# Antibody Fv design against ribosomal protein S25e

The target is 30S ribosomal protein S25e from Thermoprotei.

Target sequence: MSRRREKGESVELPPDVPRELFEKLRRDVGKGALRALTPYSLAQEYGIKISTAKKLLREAARHGLLELYSGGRRTPIYLARKK

Starting Fv, each chain numbered sequentially: VH: QVQLQESGPGLVKPSETLSLTCTVSGGSISSRGYLWGWIRQPPGKGLEWIGSIIVRRGTFYNPSLKSRVTISVDTSKNQFSLKMNSMTAADTAVYYCARAEFRDGDPDGHHLYAPVDYWGQGTLVTVSS VL: QSALTQPPSVSGAPGQRVAISCTGSSANIGGRNAFHWYQQLPRTAPKLLIYGSSKRPSGVPDRFSGSQSGTSASLVITGLQPEDEADYFCQSFPLLLMEFVFGTGTKVTVL

Predicted structure:
Amino acid sequence: MSRRREKGESVELPPDVPRELFEKLRRDVGKGALRALTPYSLAQEYGIKISTAKKLLREAARHGLLELYSGGRRTPIYLARKK
Amino acid sequence: QVQLQESGPGLVKPSETLSLTCTVSGGSISSRGYLWGWIRQPPGKGLEWIGSIIVRRGTFYNPSLKSRVTISVDTSKNQFSLKMNSMTAADTAVYYCARAEFRDGDPDGHHLYAPVDYWGQGTLVTVSS
Amino acid sequence: QSALTQPPSVSGAPGQRVAISCTGSSANIGGRNAFHWYQQLPRTAPKLLIYGSSKRPSGVPDRFSGSQSGTSASLVITGLQPEDEADYFCQSFPLLLMEFVFGTGTKVTVL
Repeated sequence: MSRRREKGESVELPPDVPRELFEKLRRDVGKGALRALTPYSLAQEYGIKISTAKKLLREAARHGLLELYSGGRRTPIYLARKK
Repeated sequence: QVQLQESGPGLVKPSETLSLTCTVSGGSISSRGYLWGWIRQPPGKGLEWIGSIIVRRGTFYNPSLKSRVTISVDTSKNQFSLKMNSMTAADTAVYYCARAEFRDGDPDGHHLYAPVDYWGQGTLVTVSS
Repeated sequence: QSALTQPPSVSGAPGQRVAISCTGSSANIGGRNAFHWYQQLPRTAPKLLIYGSSKRPSGVPDRFSGSQSGTSASLVITGLQPEDEADYFCQSFPLLLMEFVFGTGTKVTVL
């Protein structure tokens, strides 16, 4: 888990999850710009590797920003959580 | 075989609220993997998505209509409904209820979102004084 | 939300081939999006004709085929028949926003 930066110290993240990308994801989900995501759609949207997108989505779900929606096992869909 | 049937008034006065209900038979509205929604078509014109719902997970609206649209579900009656406020003559259209598949992708990572595989027969709603 | 662009009409004689284009914008962001096609016969509800850009539901003849390249899709009807005279709509689903985007529609006329 990477050391919290001063600006993001309210959020604990694993060392392999880039804080800047997680905060971008939090903002985009919070303002309604991203309502549903897969690893592929996030990777394309942010221009990142699919492996990084998978890690971001798991952390966003752990933090309650997204919830796993499952119609099957092959390509999970995450939905933005409604407060 | 799933069937969808719209019900509600065919005539609405300007500024009033449209209320339509879709009754689902031959399947459960609570089944996973679907979006349930409303699509309209002004006479002689194209299709416009109004909104959709994943039961107990979320509602999603066309941004141009969002301020005046509400979609709700009654699982005990196997129905979902549309309310649209502040109706005008521009809202005259055939209104369809619909089901779309919303499931995870195929083996090569492509996603089959969200073909509308069942449509109601449609109900004409006329907005007139 | 922007509609997908389709030609307003296409025509062909019986037995001929017609093609209908469907052009999207960057609104298809977020992975590999698919295009779906609907046939709407006169005074009827639309019916799913092609899904996943190229797949046919049971009961749809193989003279209907679809393809996709980037943000554009094509529906092809070979062996055109009089009963193919209808309106055809493409549709995409920008997953990031959970929105249904329909094409402007194409009237197919059989000469």

All structures and binding effects here are computed, not measured, and may be mistaken.

## Candidate 1

Heavy F102Y, heavy H111Q and light L96M have a negative predicted effect on the starting template. In CDR-H3, heavy F102 packs against target Y69, I77 and L79, with a backbone hydrogen bond to Y69. Tyrosine keeps only I77, perhaps because its hydroxyl suits this hydrophobic patch poorly. Heavy Q111 loses target T38 and T75, while light M96 retains leucine's contacts and adds target S41.

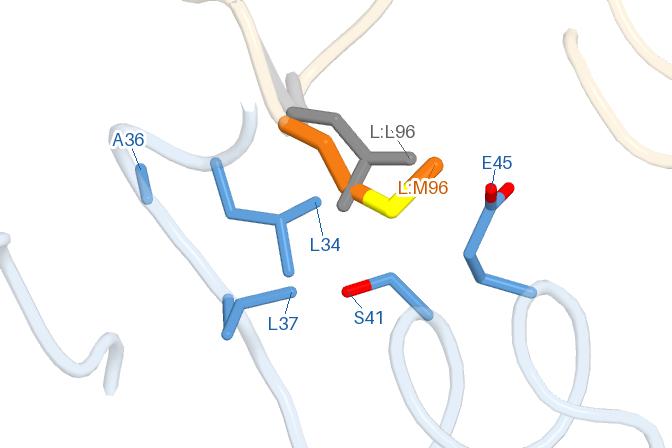
Light L96M near target L34, L37, S41 and E45, with the old side chain gray, the new one orange and target residues blue. Only one of the repeated predictions is pictured each time, with dashes for its possible hydrogen bonds; the description keeps to bonds found in a majority of the models.

## Candidate 2

With heavy R32V, light G30N and light L96W, the predicted effect is neutral. In CDR-L3, tryptophan preserves leucine's packing on target L34, L37 and E45 and its backbone bonds to R35 and A36, and also reaches S41 and Y46. Heavy V32 settles against target Y69, and light N30 against target Q44. The extra contact brings no evident benefit.

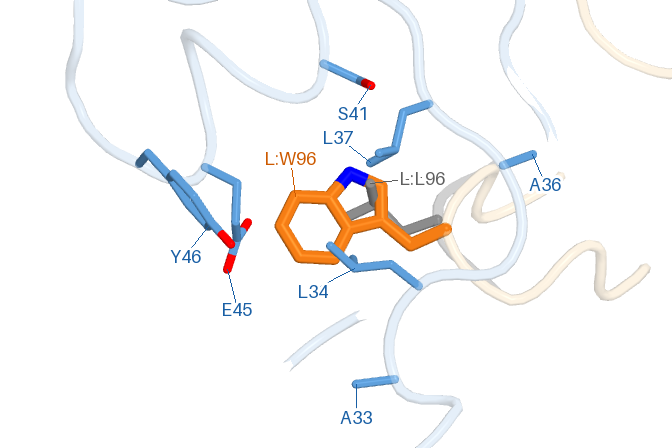
Light L96W among target L34, L37, S41, E45 and Y46.

## Candidate 3

The predicted effect of heavy I54M, light G30D and light L96Y is negative. Light Y96 keeps the backbone bonds but gives up target L37 and E45, a loss that may outweigh the contact heavy M54 adds with target Y69. Light D30 only grazes the target.

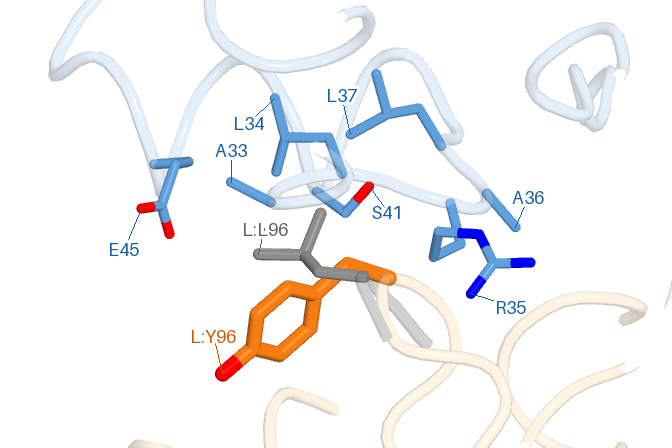
Light L96Y beside target L34, L37 and E45.

## Candidate 4

Heavy R57K, D104Y and P107E are neutral in predicted effect. In CDR-H2, lysine maintains the salt bridge to target E67 but drops arginine's hydrogen bond to the L68 backbone. Heavy Y104 gains a bond to the target T75 backbone, while heavy E107 loses proline's contact with target R74. These gains and losses may cancel.

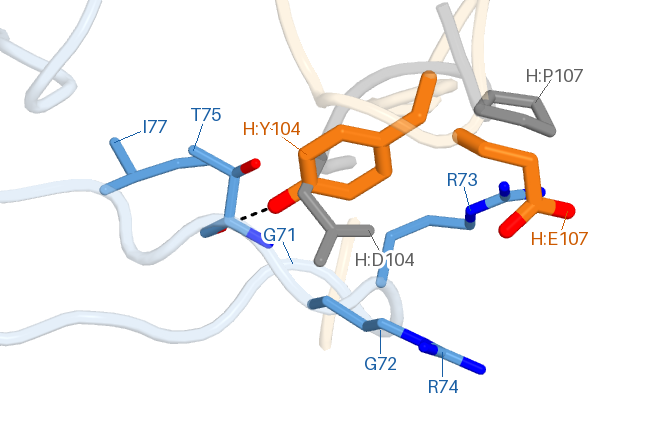
Heavy D104Y and P107E near target R74 and T75, with the old binder laid onto the new pose.

## Candidate 5

Combining heavy G33K, heavy Y34S and light L97D gives a negative predicted effect. Heavy K33 still makes its backbone bond to target Y69, and heavy 34 stays marginal. Light D97 largely loses leucine's packing on target A33, plausibly because a charge is a poor partner for a methyl group. Hydrophobic contacts also disappear at heavy F102, heavy Y113 and light L96.

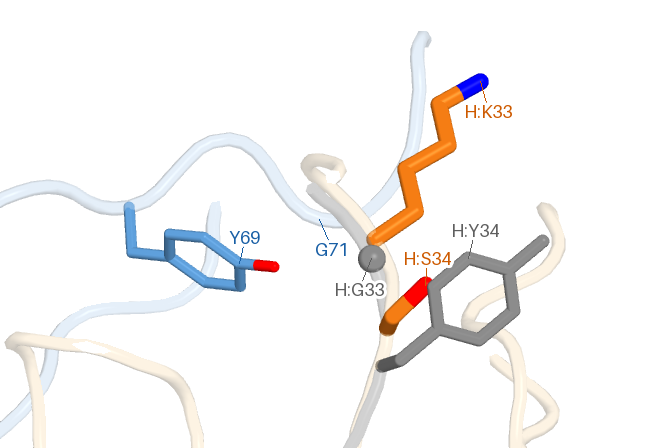
Heavy G33K and Y34S near target Y69 and G71.

## Candidate 6

For heavy R32D, R103L and Y113G, the predicted effect is neutral. Heavy D32 hydrogen-bonds to target Y69, which arginine only brushed. Heavy L103 makes no lasting contact, and heavy G113 gives up packing on target I77. That packing may be dispensable, or offset by new bonds, including a salt bridge from heavy D104 to target R74.

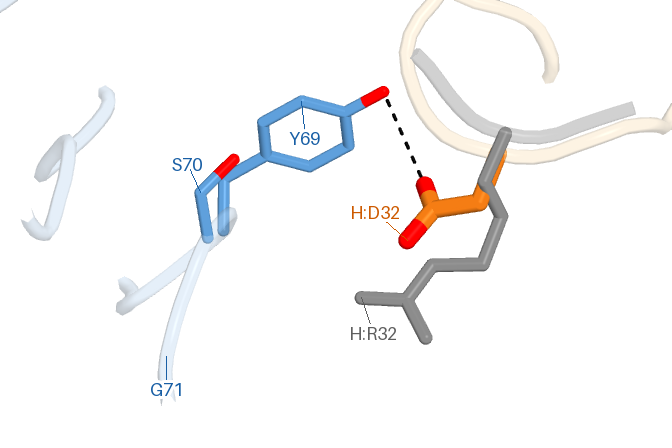
Heavy R32D beside target Y69, S70 and G71.

## Candidate 7

Heavy Y34F and R103K also have a neutral predicted effect. Before and after, these positions hardly reach target Y69 and I77, respectively. Conservative mutations at the rim seem tolerated, even though heavy I54 loses target L79.

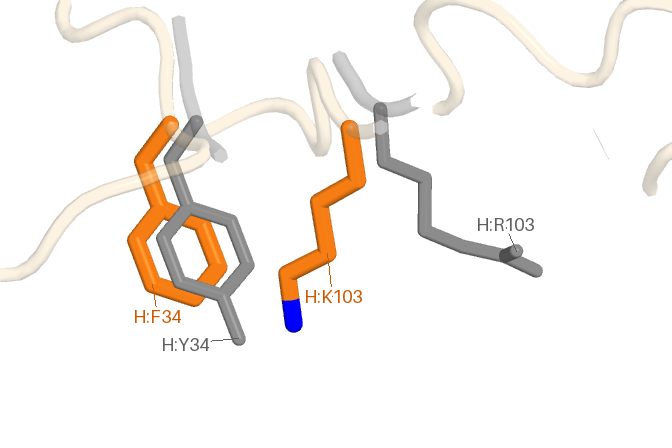
Heavy Y34F and R103K, with no target residue close enough to draw.

## Candidate 8

Heavy F102L, heavy D104S and light G31Y produce a negative predicted effect. Heavy L102 still touches target Y69 and I77 but loses L79 and the backbone bond to Y69, suggesting that leucine cannot stand in for the flat ring. Heavy S104 bonds to the target T75 backbone and light Y31 meets target Q44, apparently without compensating.

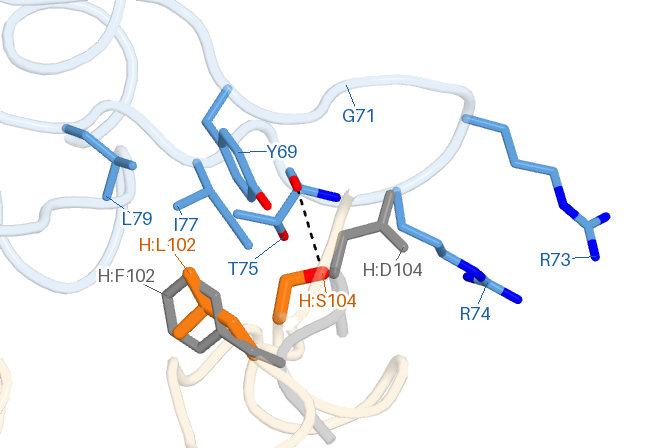
Heavy D104S and F102L near target Y69, T75, I77 and L79.

## Candidate 9

The predicted effect of heavy R32D, heavy D104G and light G30N is positive. Heavy 104 trades packing on target T75 for a backbone hydrogen bond to target R74, so glycine's flexibility may help CDR-H3 fit this loop. Heavy D32 and light N30 make only glancing contacts, though removing arginine could ease repulsion from this basic target. No mutation is tested alone, and all three enter the template.

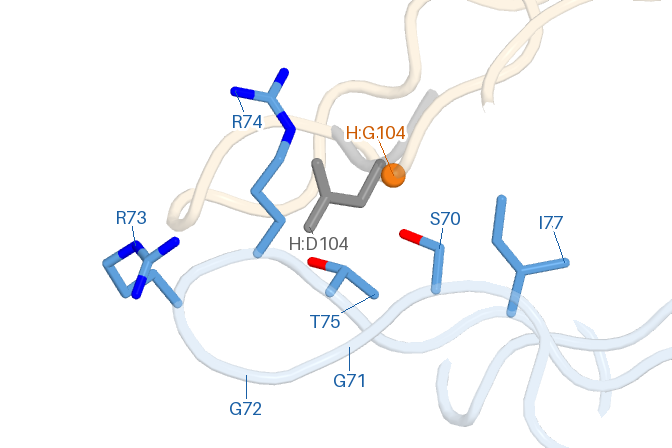
Heavy D104G beside target R73, R74 and T75.

## Candidate 10

Heavy D32R and light L96N have a neutral predicted effect on the new template. Light N96 exchanges packing on target L37 and E45 for hydrogen bonds to S41 and E45, keeping its backbone bonds. The restored heavy R32 bonds to the target Y69 backbone, while heavy F102 loses its bond to that residue. Neither mutation is kept.

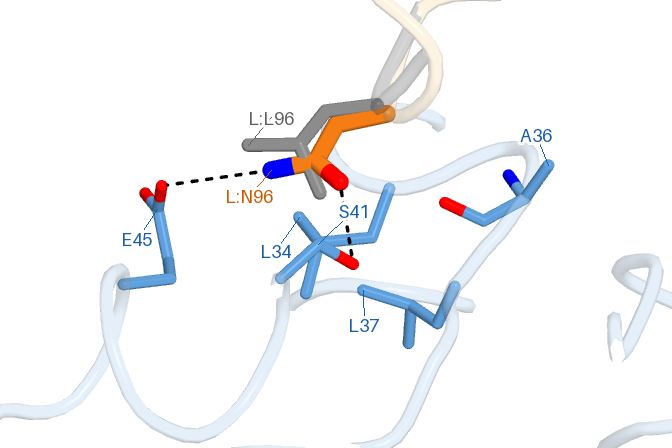
Light L96N near target L34, S41 and E45.

## Candidate 11

With heavy G58W, heavy F102V and light L96M, the predicted effect is strongly negative. Heavy V102 all but leaves the hydrophobic patch, while heavy W58 covers target E67, Y69 and L79. The pose shifts, and heavy R57 and T59 lose their hydrogen bonds to target L68 and R35. Light M96 retains leucine's contacts, so the heavy mutations are the likelier cause.

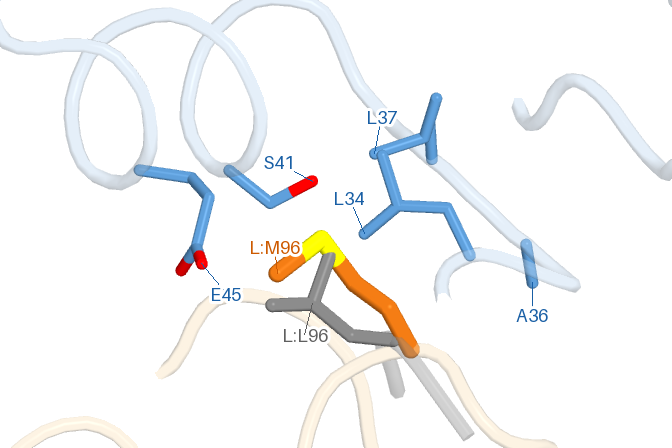
Light L96M among target L34, A36, L37 and E45.

## Candidate 12

Heavy F102W and light G31F give a negative predicted effect. Tryptophan packs on target Y69 and I77 but, like leucine, misses L79 and the backbone bond. Light F31 finds no stable contact. The patch appears to need phenylalanine's particular shape more than aromatic bulk.

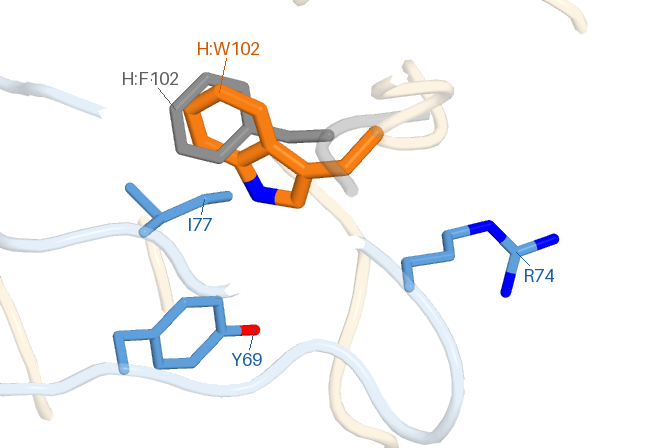
Heavy F102W near target Y69, R74 and I77, with the old binder laid onto the new pose.

## Candidate 13

For heavy F102L, light L95R and light L97E, the predicted effect is strongly negative. Heavy L102 repeats its earlier losses. Light R95 moves from target A36 to S41, light E97 pulls back from target A33, and light L96 loses its backbone bond to target A36. Adding charges to CDR-L3 probably weakens a second anchor alongside the first.

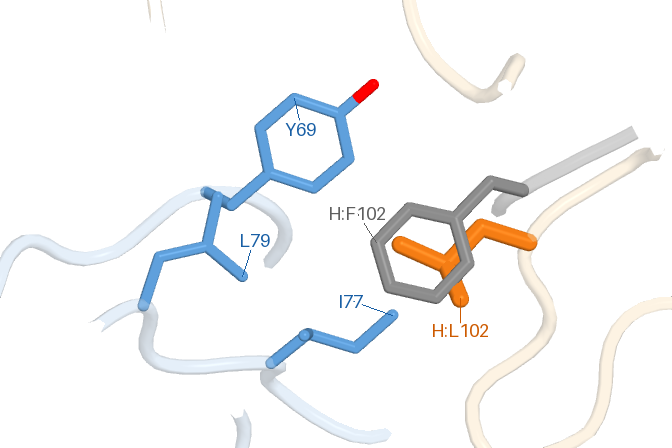
Heavy F102L against target Y69, I77 and L79.

## Candidate 14

Heavy I54L, heavy G105V and light L97A are negative in predicted effect. Heavy L54 still packs on target Y69, heavy V105 stays peripheral, and light A97 no longer reaches target A33. Heavy R57 and F102 lose their hydrogen bonds to target L68 and Y69. This may reflect subtle loop changes, but the contacts do not single out a cause.

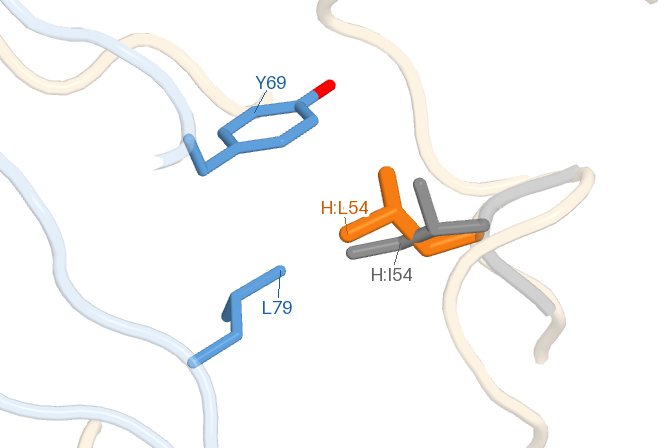
Heavy I54L near target Y69 and L79.

## Candidate 15

Heavy F60Y and light L96N have a positive predicted effect, and both join the template. Heavy Y60 packs on target R35 as phenylalanine did. Light N96 again hydrogen-bonds to target S41 and E45, suitable partners for an amide, although light L97 loses target A33. Unlike in candidate 10, heavy D32 stays and heavy F102 keeps its backbone bond, so the gain may depend on the combination.

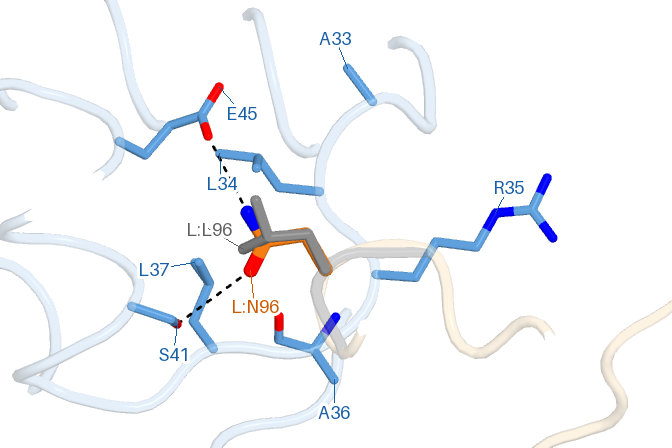
Light L96N beside target L34, R35, A36, S41 and E45.

## Final design and what the target favors

Candidate 15 is the best overall, with a confidently modelled interface and better predicted binding than the start. It carries heavy R32D, F60Y and D104G, plus light G30N and L96N.

Final sequence: VH: QVQLQESGPGLVKPSETLSLTCTVSGGSISSDGYLWGWIRQPPGKGLEWIGSIIVRRGTYYNPSLKSRVTISVDTSKNQFSLKMNSMTAADTAVYYCARAEFRGGDPDGHHLYAPVDYWGQGTLVTVSS VL: QSALTQPPSVSGAPGQRVAISCTGSSANINGRNAFHWYQQLPRTAPKLLIYGSSKRPSGVPDRFSGSQSGTSASLVITGLQPEDEADYFCQSFPLNLMEFVFGTGTKVTVL

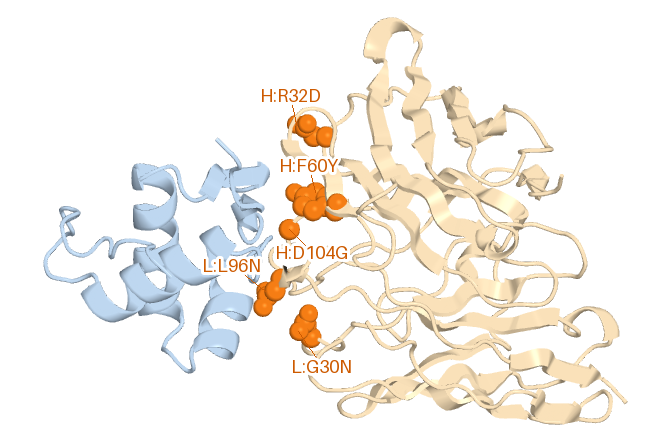
The final complex, with the target pale blue, the binder pale orange and side chains that differ from the start as orange spheres.

The predictions favor two anchors. At the target patch formed by Y69, I77 and L79, they favor phenylalanine at heavy 102: every candidate replacing it fares worse, though always alongside other mutations. Heavy G33 and I54 also engage target Y69, and a positive side chain at heavy 57 pairs with target E67.

At the target loop around L34 to A36, light 96 supplies backbone bonds, and asparagine there adds polar contacts with target S41 and E45. Hydrophobic residues at light 95, 97 and 98 appear to suit this loop, as does an aromatic ring at heavy 60 against target R35. Flexible glycines at heavy 104 and 105 appear to suit the target R74–T75 loop.

The predictions argue against charges at light 95 and 97, and possibly bulk at heavy 58. Extra packing at the rim, such as on target Q44, does not make up for a weakened anchor.